Biochemist: The target is a DUF3343 domain-containing protein from unclassified Bacillota: MERYLLVARSITHAQQMMKVLDRAGIRTRVLRASAELTGRGCGYTLEVAERNYAAAIRRLQDAQVEPVKIVRR

The starting antibody Fv, numbered sequentially along each chain, is: VH: EVQLVESGGGLVQPGGSLRLSCATSGFTFDDFPMSWVRQPPGKALEWLGFIEDDDDDYTTEYSASVKGRFSISRDNSQSILYLQMNTLRAEDSATYYCARGFYEGGGFLYWGQGTSVTVSS VL: DIVMTQSPSSLAVSAGEKVTMSCKSSQSLLDSDIQINLLAWYQQKPGQSPKLLIYWASIRNSGVPDRFTGSGSGTDFTLTINGVQAEDLAVYYCKQDLNGYTFGGGTKLELK

In silico complex, binder last:
């Protein structure tokens, strides 16, 4: 079962993405991102299921609150 | 628009049973855990339990106050959440709410209007 | 189980006053994996369903006025209303989201 991690710039950016996706009825889970994942200090990601990924990205693009990096798992 | 509507409340005798329903719309029901919360007249809110989404195999968790007497189930094809209440007692008299979380099951952002249950002889 | 204790049980204030109310948990609510305090605040007006005010201890839900501020960490949390208005008359509940869910006993806010 594949998951996508939407890497946020900050906790505020993660909250903004979370609000957009909740309004669209898309479930997310907040995870702390490792330094390896972000390429810097610890940060935050939103996990979305593969089935919701395309819709999630479209909604975030429309709201101009796009993730800084996307990691597939 | 997310909507939650409880139904099935009423008057029931001690020792009786009752099943409550929560009709949902406006979100992908299968993807979300759901909770039941009650409130006796003039008293505090009490979380009763939840049922997980499909990805977590619909596992349930209950508060100690109702474990063994109440069970939570869901019909994902109809987007309906259920609360089966057995062996009812006077102290189970309350308004019953269904609620959907915002993050990791918590932060109950959406609530129904509630349905009233009165357990009285 | 995590016990949630709210104080005071009720208080009366005049419009425009600053109000603070306390919520204490028997265990730290800091989620070690995400480093977030999993504490929410709810407002319940008479005859209405509860409404989410604050999540993650300090984040206002969309549409919640700036006069509402959540603060605290670990086991000690505070809800502050800066300049109470008549529409704020309600019972306020905190809830822990770390291990199951537990509401506090509530704080009733009344207008003098």

Structural biologist: All structures and binding effects here come from computation, not measurement.

Biochemist: Do VH Phe32→Ile, VL Ile36→Val and VL Ser62→Arg render the binder less effective?

Structural biologist: Yes, far less effective in the prediction, so the starting design stays. Phe32 in CDR-H1 rests against target Gly25 and Arg27, while the VL positions only graze the target. Losing the flat ring may matter, but the variant has no reliable pose to confirm it.

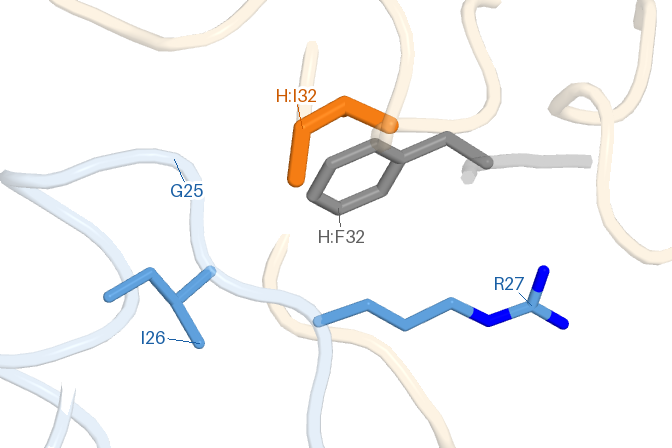
VH Phe32→Ile near target Gly25, Ile26 and Arg27, with the old side chain gray, the new one orange and the target blue. These views use one predicted model apiece and draw its polar contacts as dashes; only those that persist from model to model count as bonds in the text.

Biochemist: Do VH Asp56→Asn, VH Leu109→Ile and VL Ile34→Val sacrifice binding strength?

Structural biologist: Yes, predicted strength falls, and we discard them. Asp56 forms a salt bridge with target Arg29, and Ile34 in CDR-L1 meets target Leu31 and hydrogen-bonds to Tyr44 through backbone. Leu109 is peripheral. The new pose is too uncertain to assign blame.

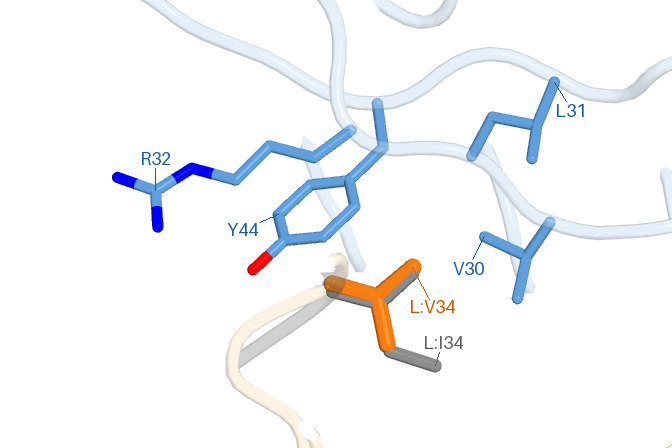
VL Ile34→Val near target Val30, Leu31, Arg32 and Tyr44.

Biochemist: Is the variant with VH Pro33→Met, Arg100→Thr and Leu109→Ile stronger than the best design so far?

Structural biologist: No, it is predicted to be weaker and is dropped. Pro33 lies against target Arg27, and Arg100 in CDR-H3 pairs with target Asp22. Threonine cannot supply that positive charge, though the variant's own contacts are unresolved.

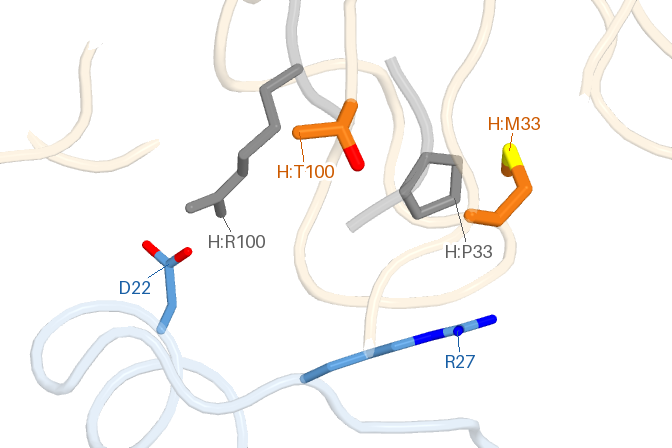
VH Pro33→Met and Arg100→Thr near target Asp22 and Arg27.

Biochemist: How's binding affected by VH Pro33→Leu and Arg100→Gly?

Structural biologist: Very negatively, by prediction, so neither is kept. No dependable pose emerges. Glycine cannot bridge to target Asp22, and replacing proline may loosen CDR-H1 beside target Arg27; either could be responsible.

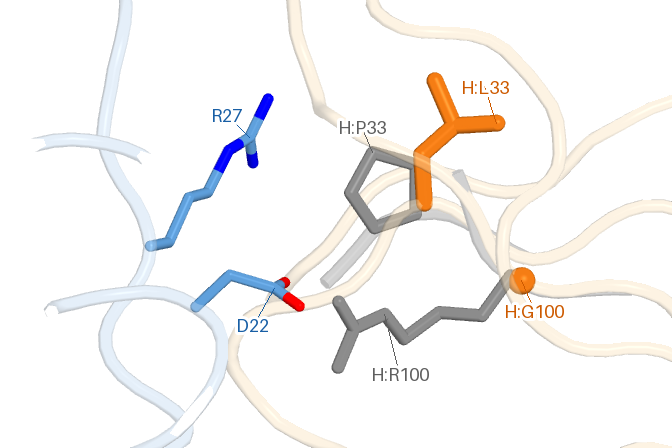
VH Pro33→Leu and Arg100→Gly, overlaid on the earlier pose, near target Asp22 and Arg27.

Biochemist: Does binding get worse or better with VH Asp31→Trp and VL Ser62→Trp?

Structural biologist: Much worse, most likely, and we leave both behind. Asp31 bonds to target Arg27 through backbone, pairs with Arg51 and hydrogen-bonds to Asn52, whereas Ser62 only brushes target Lys19. A bulky neutral ring probably suits that polar site poorly, but its placement is uncertain.

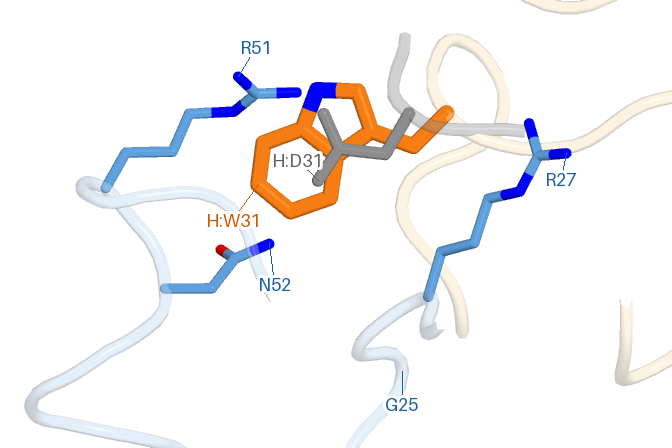
VH Asp31→Trp near target Gly25, Arg27, Arg51 and Asn52.

Biochemist: Assess whether VH Phe102→Tyr, VL Asp33→Glu and VL Ile36→Leu damage binding.

Structural biologist: They don't; predicted binding improves, making this the best design so far. Tyr102 keeps the packing against target Met18 and Asp22, and Glu33 still just grazes target Arg32. Leu36 now settles against target Ile11 and Tyr44, plausibly improving the hydrophobic fit. Elsewhere, VL Tyr55 gains a hydrogen bond to target Gln15, and VH Asp55 reaches target Met1.

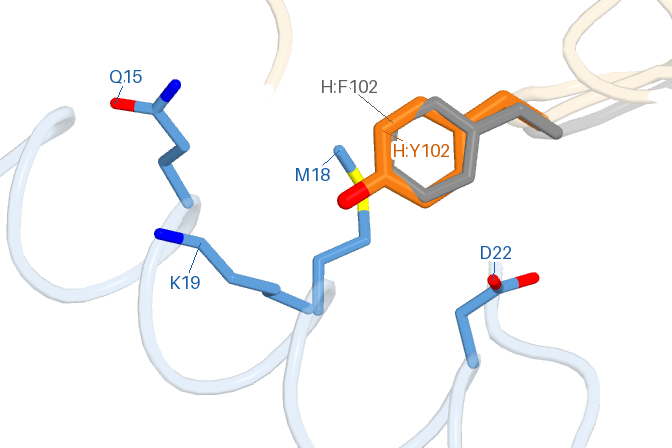
VH Phe102→Tyr near target Gln15, Met18, Lys19 and Asp22.

Biochemist: Do VH Arg100→Gly, Tyr102→Phe and Glu104→Leu make the binder less effective?

Structural biologist: Yes, far less, according to the prediction, so we reject them. Phe102 merely restores the original residue. Suspicion falls on losing the bridge to target Asp22 and the acid beside target Arg29, though there is no trustworthy pose to check.

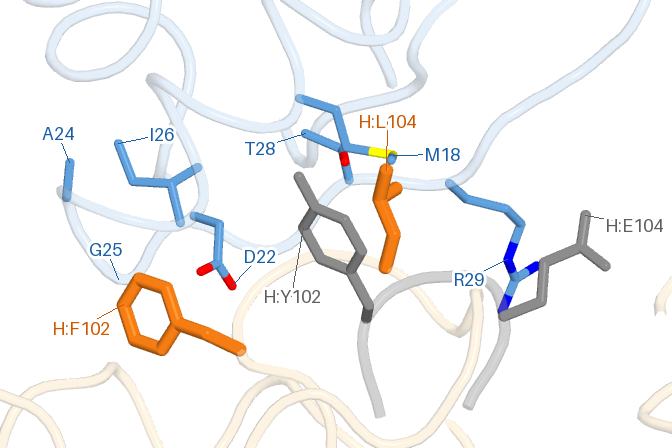
VH Tyr102→Phe and Glu104→Leu, overlaid on the earlier pose, near target Met18, Asp22 and Arg29.

Biochemist: Do VH Tyr102→Leu, VH Glu104→Asp and VL Ile59→Phe sacrifice strength?

Structural biologist: No, predicted strength improves, and all three carry forward. Leu102 still covers target Met18 and Asp22, so a ring seems unnecessary there. The shorter Asp104 stays against target Arg29 and adds a salt bridge to Arg27. Phe59 in CDR-L2 extends its contact from target Gln15 to Ile11. Either gain could contribute.

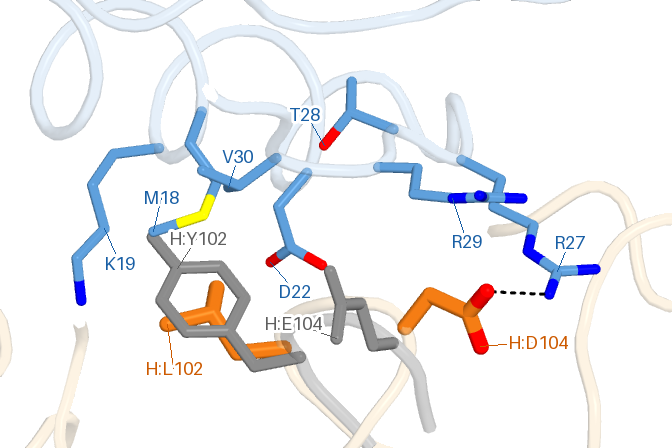
VH Tyr102→Leu and Glu104→Asp near target Met18, Asp22, Arg27 and Arg29.

Biochemist: Is the VH Asp56→Tyr and Tyr103→Gly variant stronger than the best design so far?

Structural biologist: Yes, it is predicted to be stronger, and it takes over. Position 56, by now marginal, only skims target arginines as tyrosine. Gly103 gives up contact with target Met18, but neighboring Asp104 gains a backbone hydrogen bond with target Thr28, perhaps because glycine frees the loop. VH Glu52 and Asp53 also gain salt bridges to target Arg27 and Arg51, respectively.

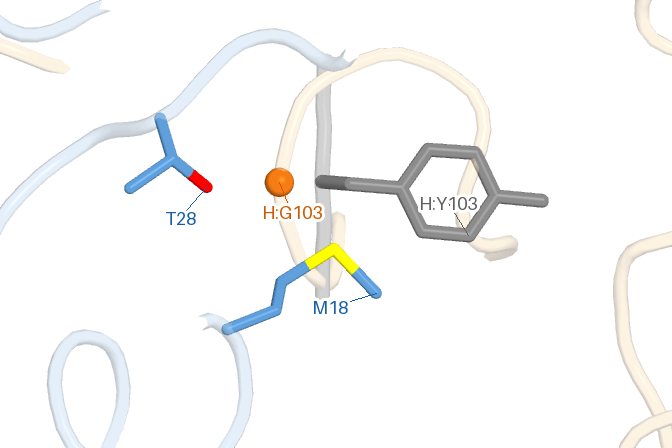
VH Tyr103→Gly near target Met18 and Thr28.

Biochemist: How's binding affected by VH Pro33→Leu, VL Ile34→Val and VL Leu36→Met?

Structural biologist: It is predicted to fall sharply, so none is retained. Leu33 largely loses proline's contact with target Arg27, and Met36 keeps target Tyr44 but loses Ile11. Val34 preserves isoleucine's contacts, which points toward the other two mutations.

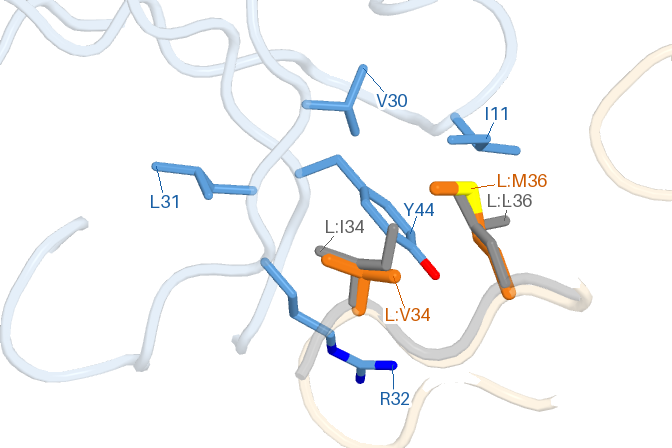
VL Ile34→Val and Leu36→Met near target Ile11, Val30, Leu31 and Tyr44.

Biochemist: Is binding worse or better with VH Asp31→Glu, VL Tyr55→Phe and VL Phe59→Asp?

Structural biologist: Far worse, most likely, and we set them aside. Glu31 retains target Arg51 and Asn52 but loses the backbone bond to Arg27. Framework residue Phe55 lacks the hydroxyl that bonded to target Gln15, and Asp59 abandons hydrophobic target Ile11. VH Asp53 also loses its bridge to target Arg51.

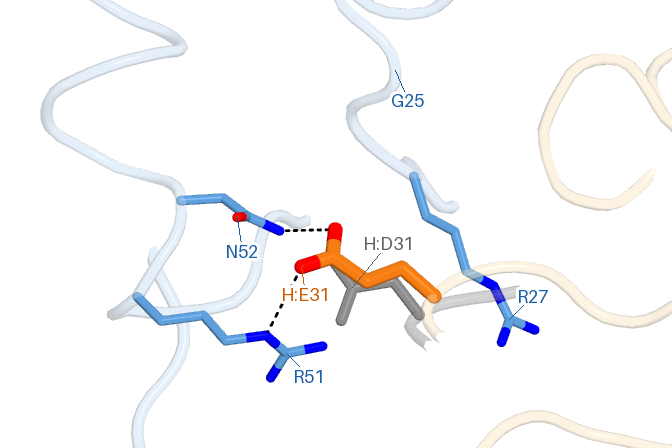
VH Asp31→Glu near target Gly25, Arg27, Arg51 and Asn52.

Biochemist: Assess whether VH Thr28→Val, VH Gly101→Asn and VL Ile34→Gly damage binding.

Structural biologist: They do; predicted binding suffers, so the best design so far stands. Both VH positions remain marginal. Gly34 loses the packing against target Val30 and Leu31 and the backbone bond to Tyr44, suggesting that a side chain helps seat this loop.

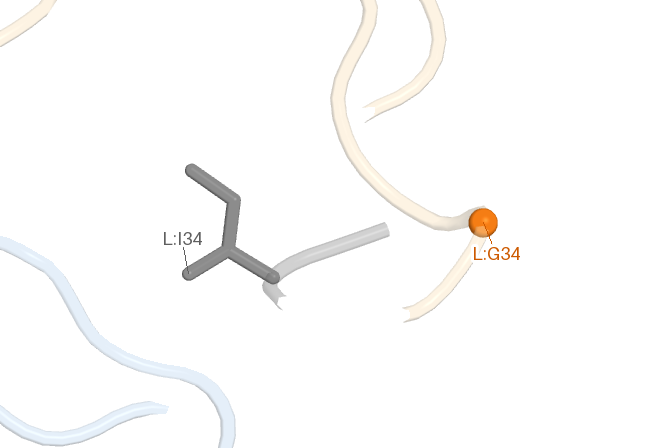
VL Ile34→Gly, with the old binder overlaid on the new pose and no target residue close enough to draw.

Biochemist: Do VH Asp31→Asn and Asp104→Ser leave the binder less effective?

Structural biologist: Yes, the prediction is much poorer, and both are dropped. Asn31 hydrogen-bonds to target Gly25 and Arg51 but loses the salt bridge and the bonds to Arg27 and Asn52. Ser104 shifts to target Val30, giving up the Arg27 bridge and Thr28 backbone bond. Neutral groups seem poor substitutes among these arginines.

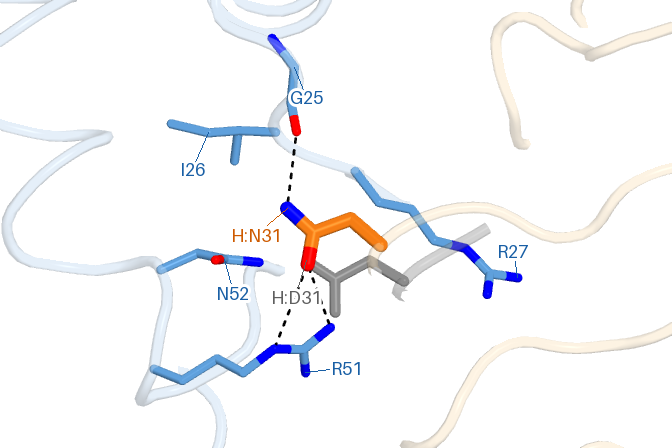
VH Asp31→Asn near target Gly25, Arg27, Arg51 and Asn52.

Biochemist: Do VH Asp53→Ser, VH Asp54→Glu and VL Asp31→Asn sacrifice strength?

Structural biologist: No, computed strength improves, and we keep them. Ser53 in CDR-H2 trades salt bridges with target Arg27 and Arg51 for a hydrogen bond to Arg27. The other positions make no stable target contact before or after, so the contacts don't explain the gain.

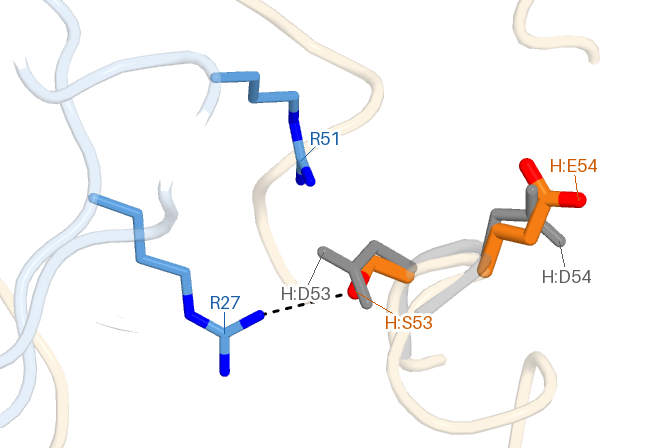
VH Asp53→Ser and Asp54→Glu near target Arg27 and Arg51.

Biochemist: Does the variant with VH Asp31→Tyr, Asp55→Ser and Tyr56→Trp bind more strongly than the best design so far?

Structural biologist: No, it is predicted to be far weaker and is discarded. It removes both acids that pair with target Arg51, and Asp55 also bridges to target Arg3. Lost charge pairing is plausible, though no convincing pose results.

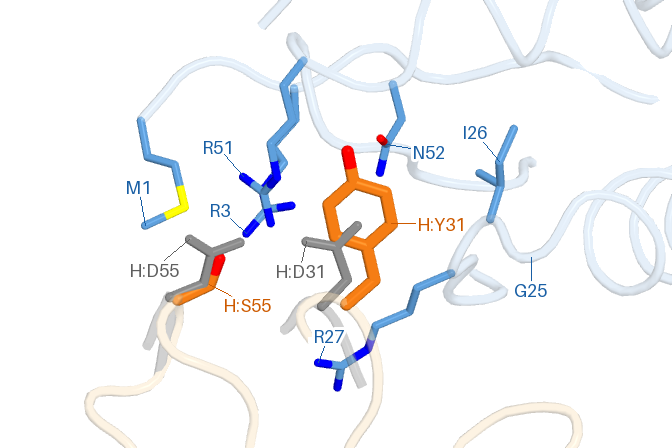
VH Asp31→Tyr and Asp55→Ser, overlaid on the earlier pose, near target Arg3, Arg27, Arg51 and Asn52.

Biochemist: How's binding affected by VH Thr28→Asn and Gly105→Asp?

Structural biologist: Positively, in the prediction, giving a new best design so far. Thr28 only brushed target Gly25, whereas Asn28 hydrogen-bonds to its backbone through both main chain and side chain. Position 105, previously out of contact, now rests against target Val30 and bonds to its backbone. These gains apparently outweigh VL Gln35 losing target Arg32.

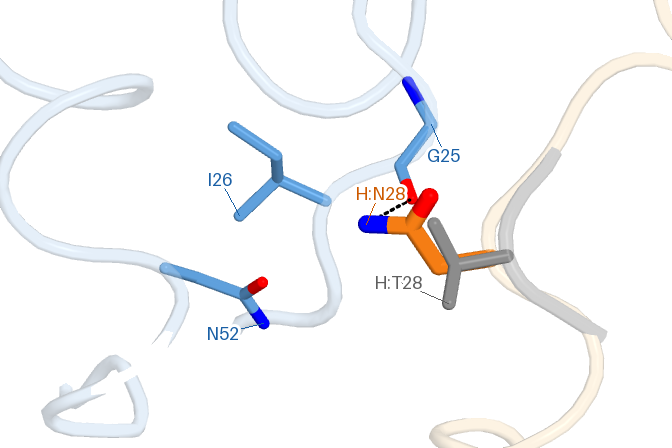
VH Thr28→Asn near target Gly25, Ile26 and Asn52.

Biochemist: Does binding get worse or better with VH Asp55→Glu, VH Asp105→Tyr and VL Asn61→Glu?

Structural biologist: Most likely neither, so they aren't adopted. Glu55 keeps the bridges to target Arg3 and Arg51, and Glu61 adds one to target Lys19. Tyr105 lies against target Arg29 and Val30 but loses the hydrogen bond, and VH Ser53 loses its bond to target Arg27. Gains and losses may cancel.

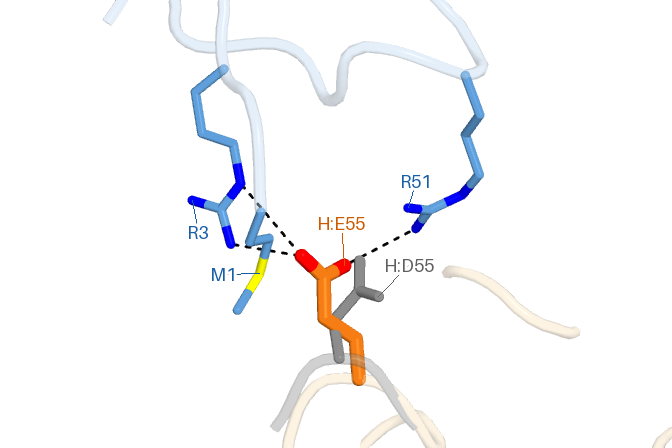
VH Asp55→Glu near target Met1, Arg3 and Arg51.

Biochemist: Which design is best overall?

Structural biologist: The one that added VH Asn28 and Asp105, predicted to bind far better than the start, with a confidently modelled interface: VH: EVQLVESGGGLVQPGGSLRLSCATSGFNFDDFPMSWVRQPPGKALEWLGFIESEDYDYTTEYSASVKGRFSISRDNSQSILYLQMNTLRAEDSATYYCARGLGDDGGFLYWGQGTSVTVSS VL: DIVMTQSPSSLAVSAGEKVTMSCKSSQSLLNSEIQLNLLAWYQQKPGQSPKLLIYWASFRNSGVPDRFTGSGSGTDFTLTINGVQAEDLAVYYCKQDLNGYTFGGGTKLELK

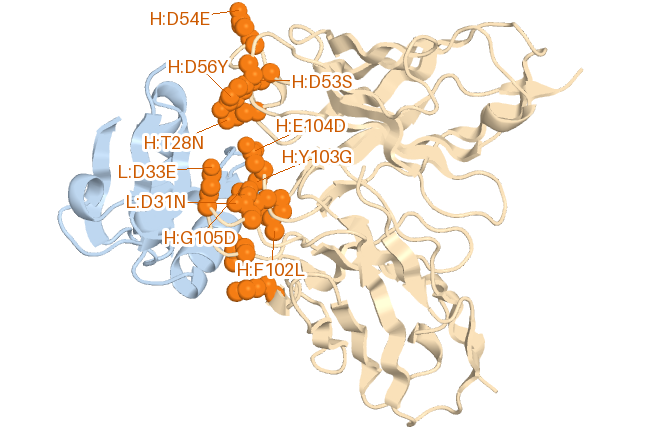
The final complex, with the target pale blue, the binder pale orange and side chains that differ from the start as orange spheres.

Biochemist: What does this target want from a binder?

Structural biologist: The predictions favor well-placed acids facing target Arg3, Arg27 and Arg51, supplied by VH Asp31, Glu52, Asp55 and Asp104, with VH Arg100 opposite target Asp22. They favor small polar residues at VH 28 and 105 to bond with the target's backbone, and VH Phe32 and Pro33 against target Arg27.

The target surface around Ile11, Gln15, Met18 and Leu31 suits hydrophobic and aromatic side chains: VH Leu102 and VL Ile34, Leu36, Tyr55, Trp56 and Phe59, with Tyr55's hydroxyl reaching Gln15.

They argue against replacing VH Asp31, Pro33 or Arg100, neutralizing VH 104, or shrinking VL Ile34. Yet not every salt bridge is needed, as VH Ser53 shows. Since every variant combines mutations, each individual preference remains an inference.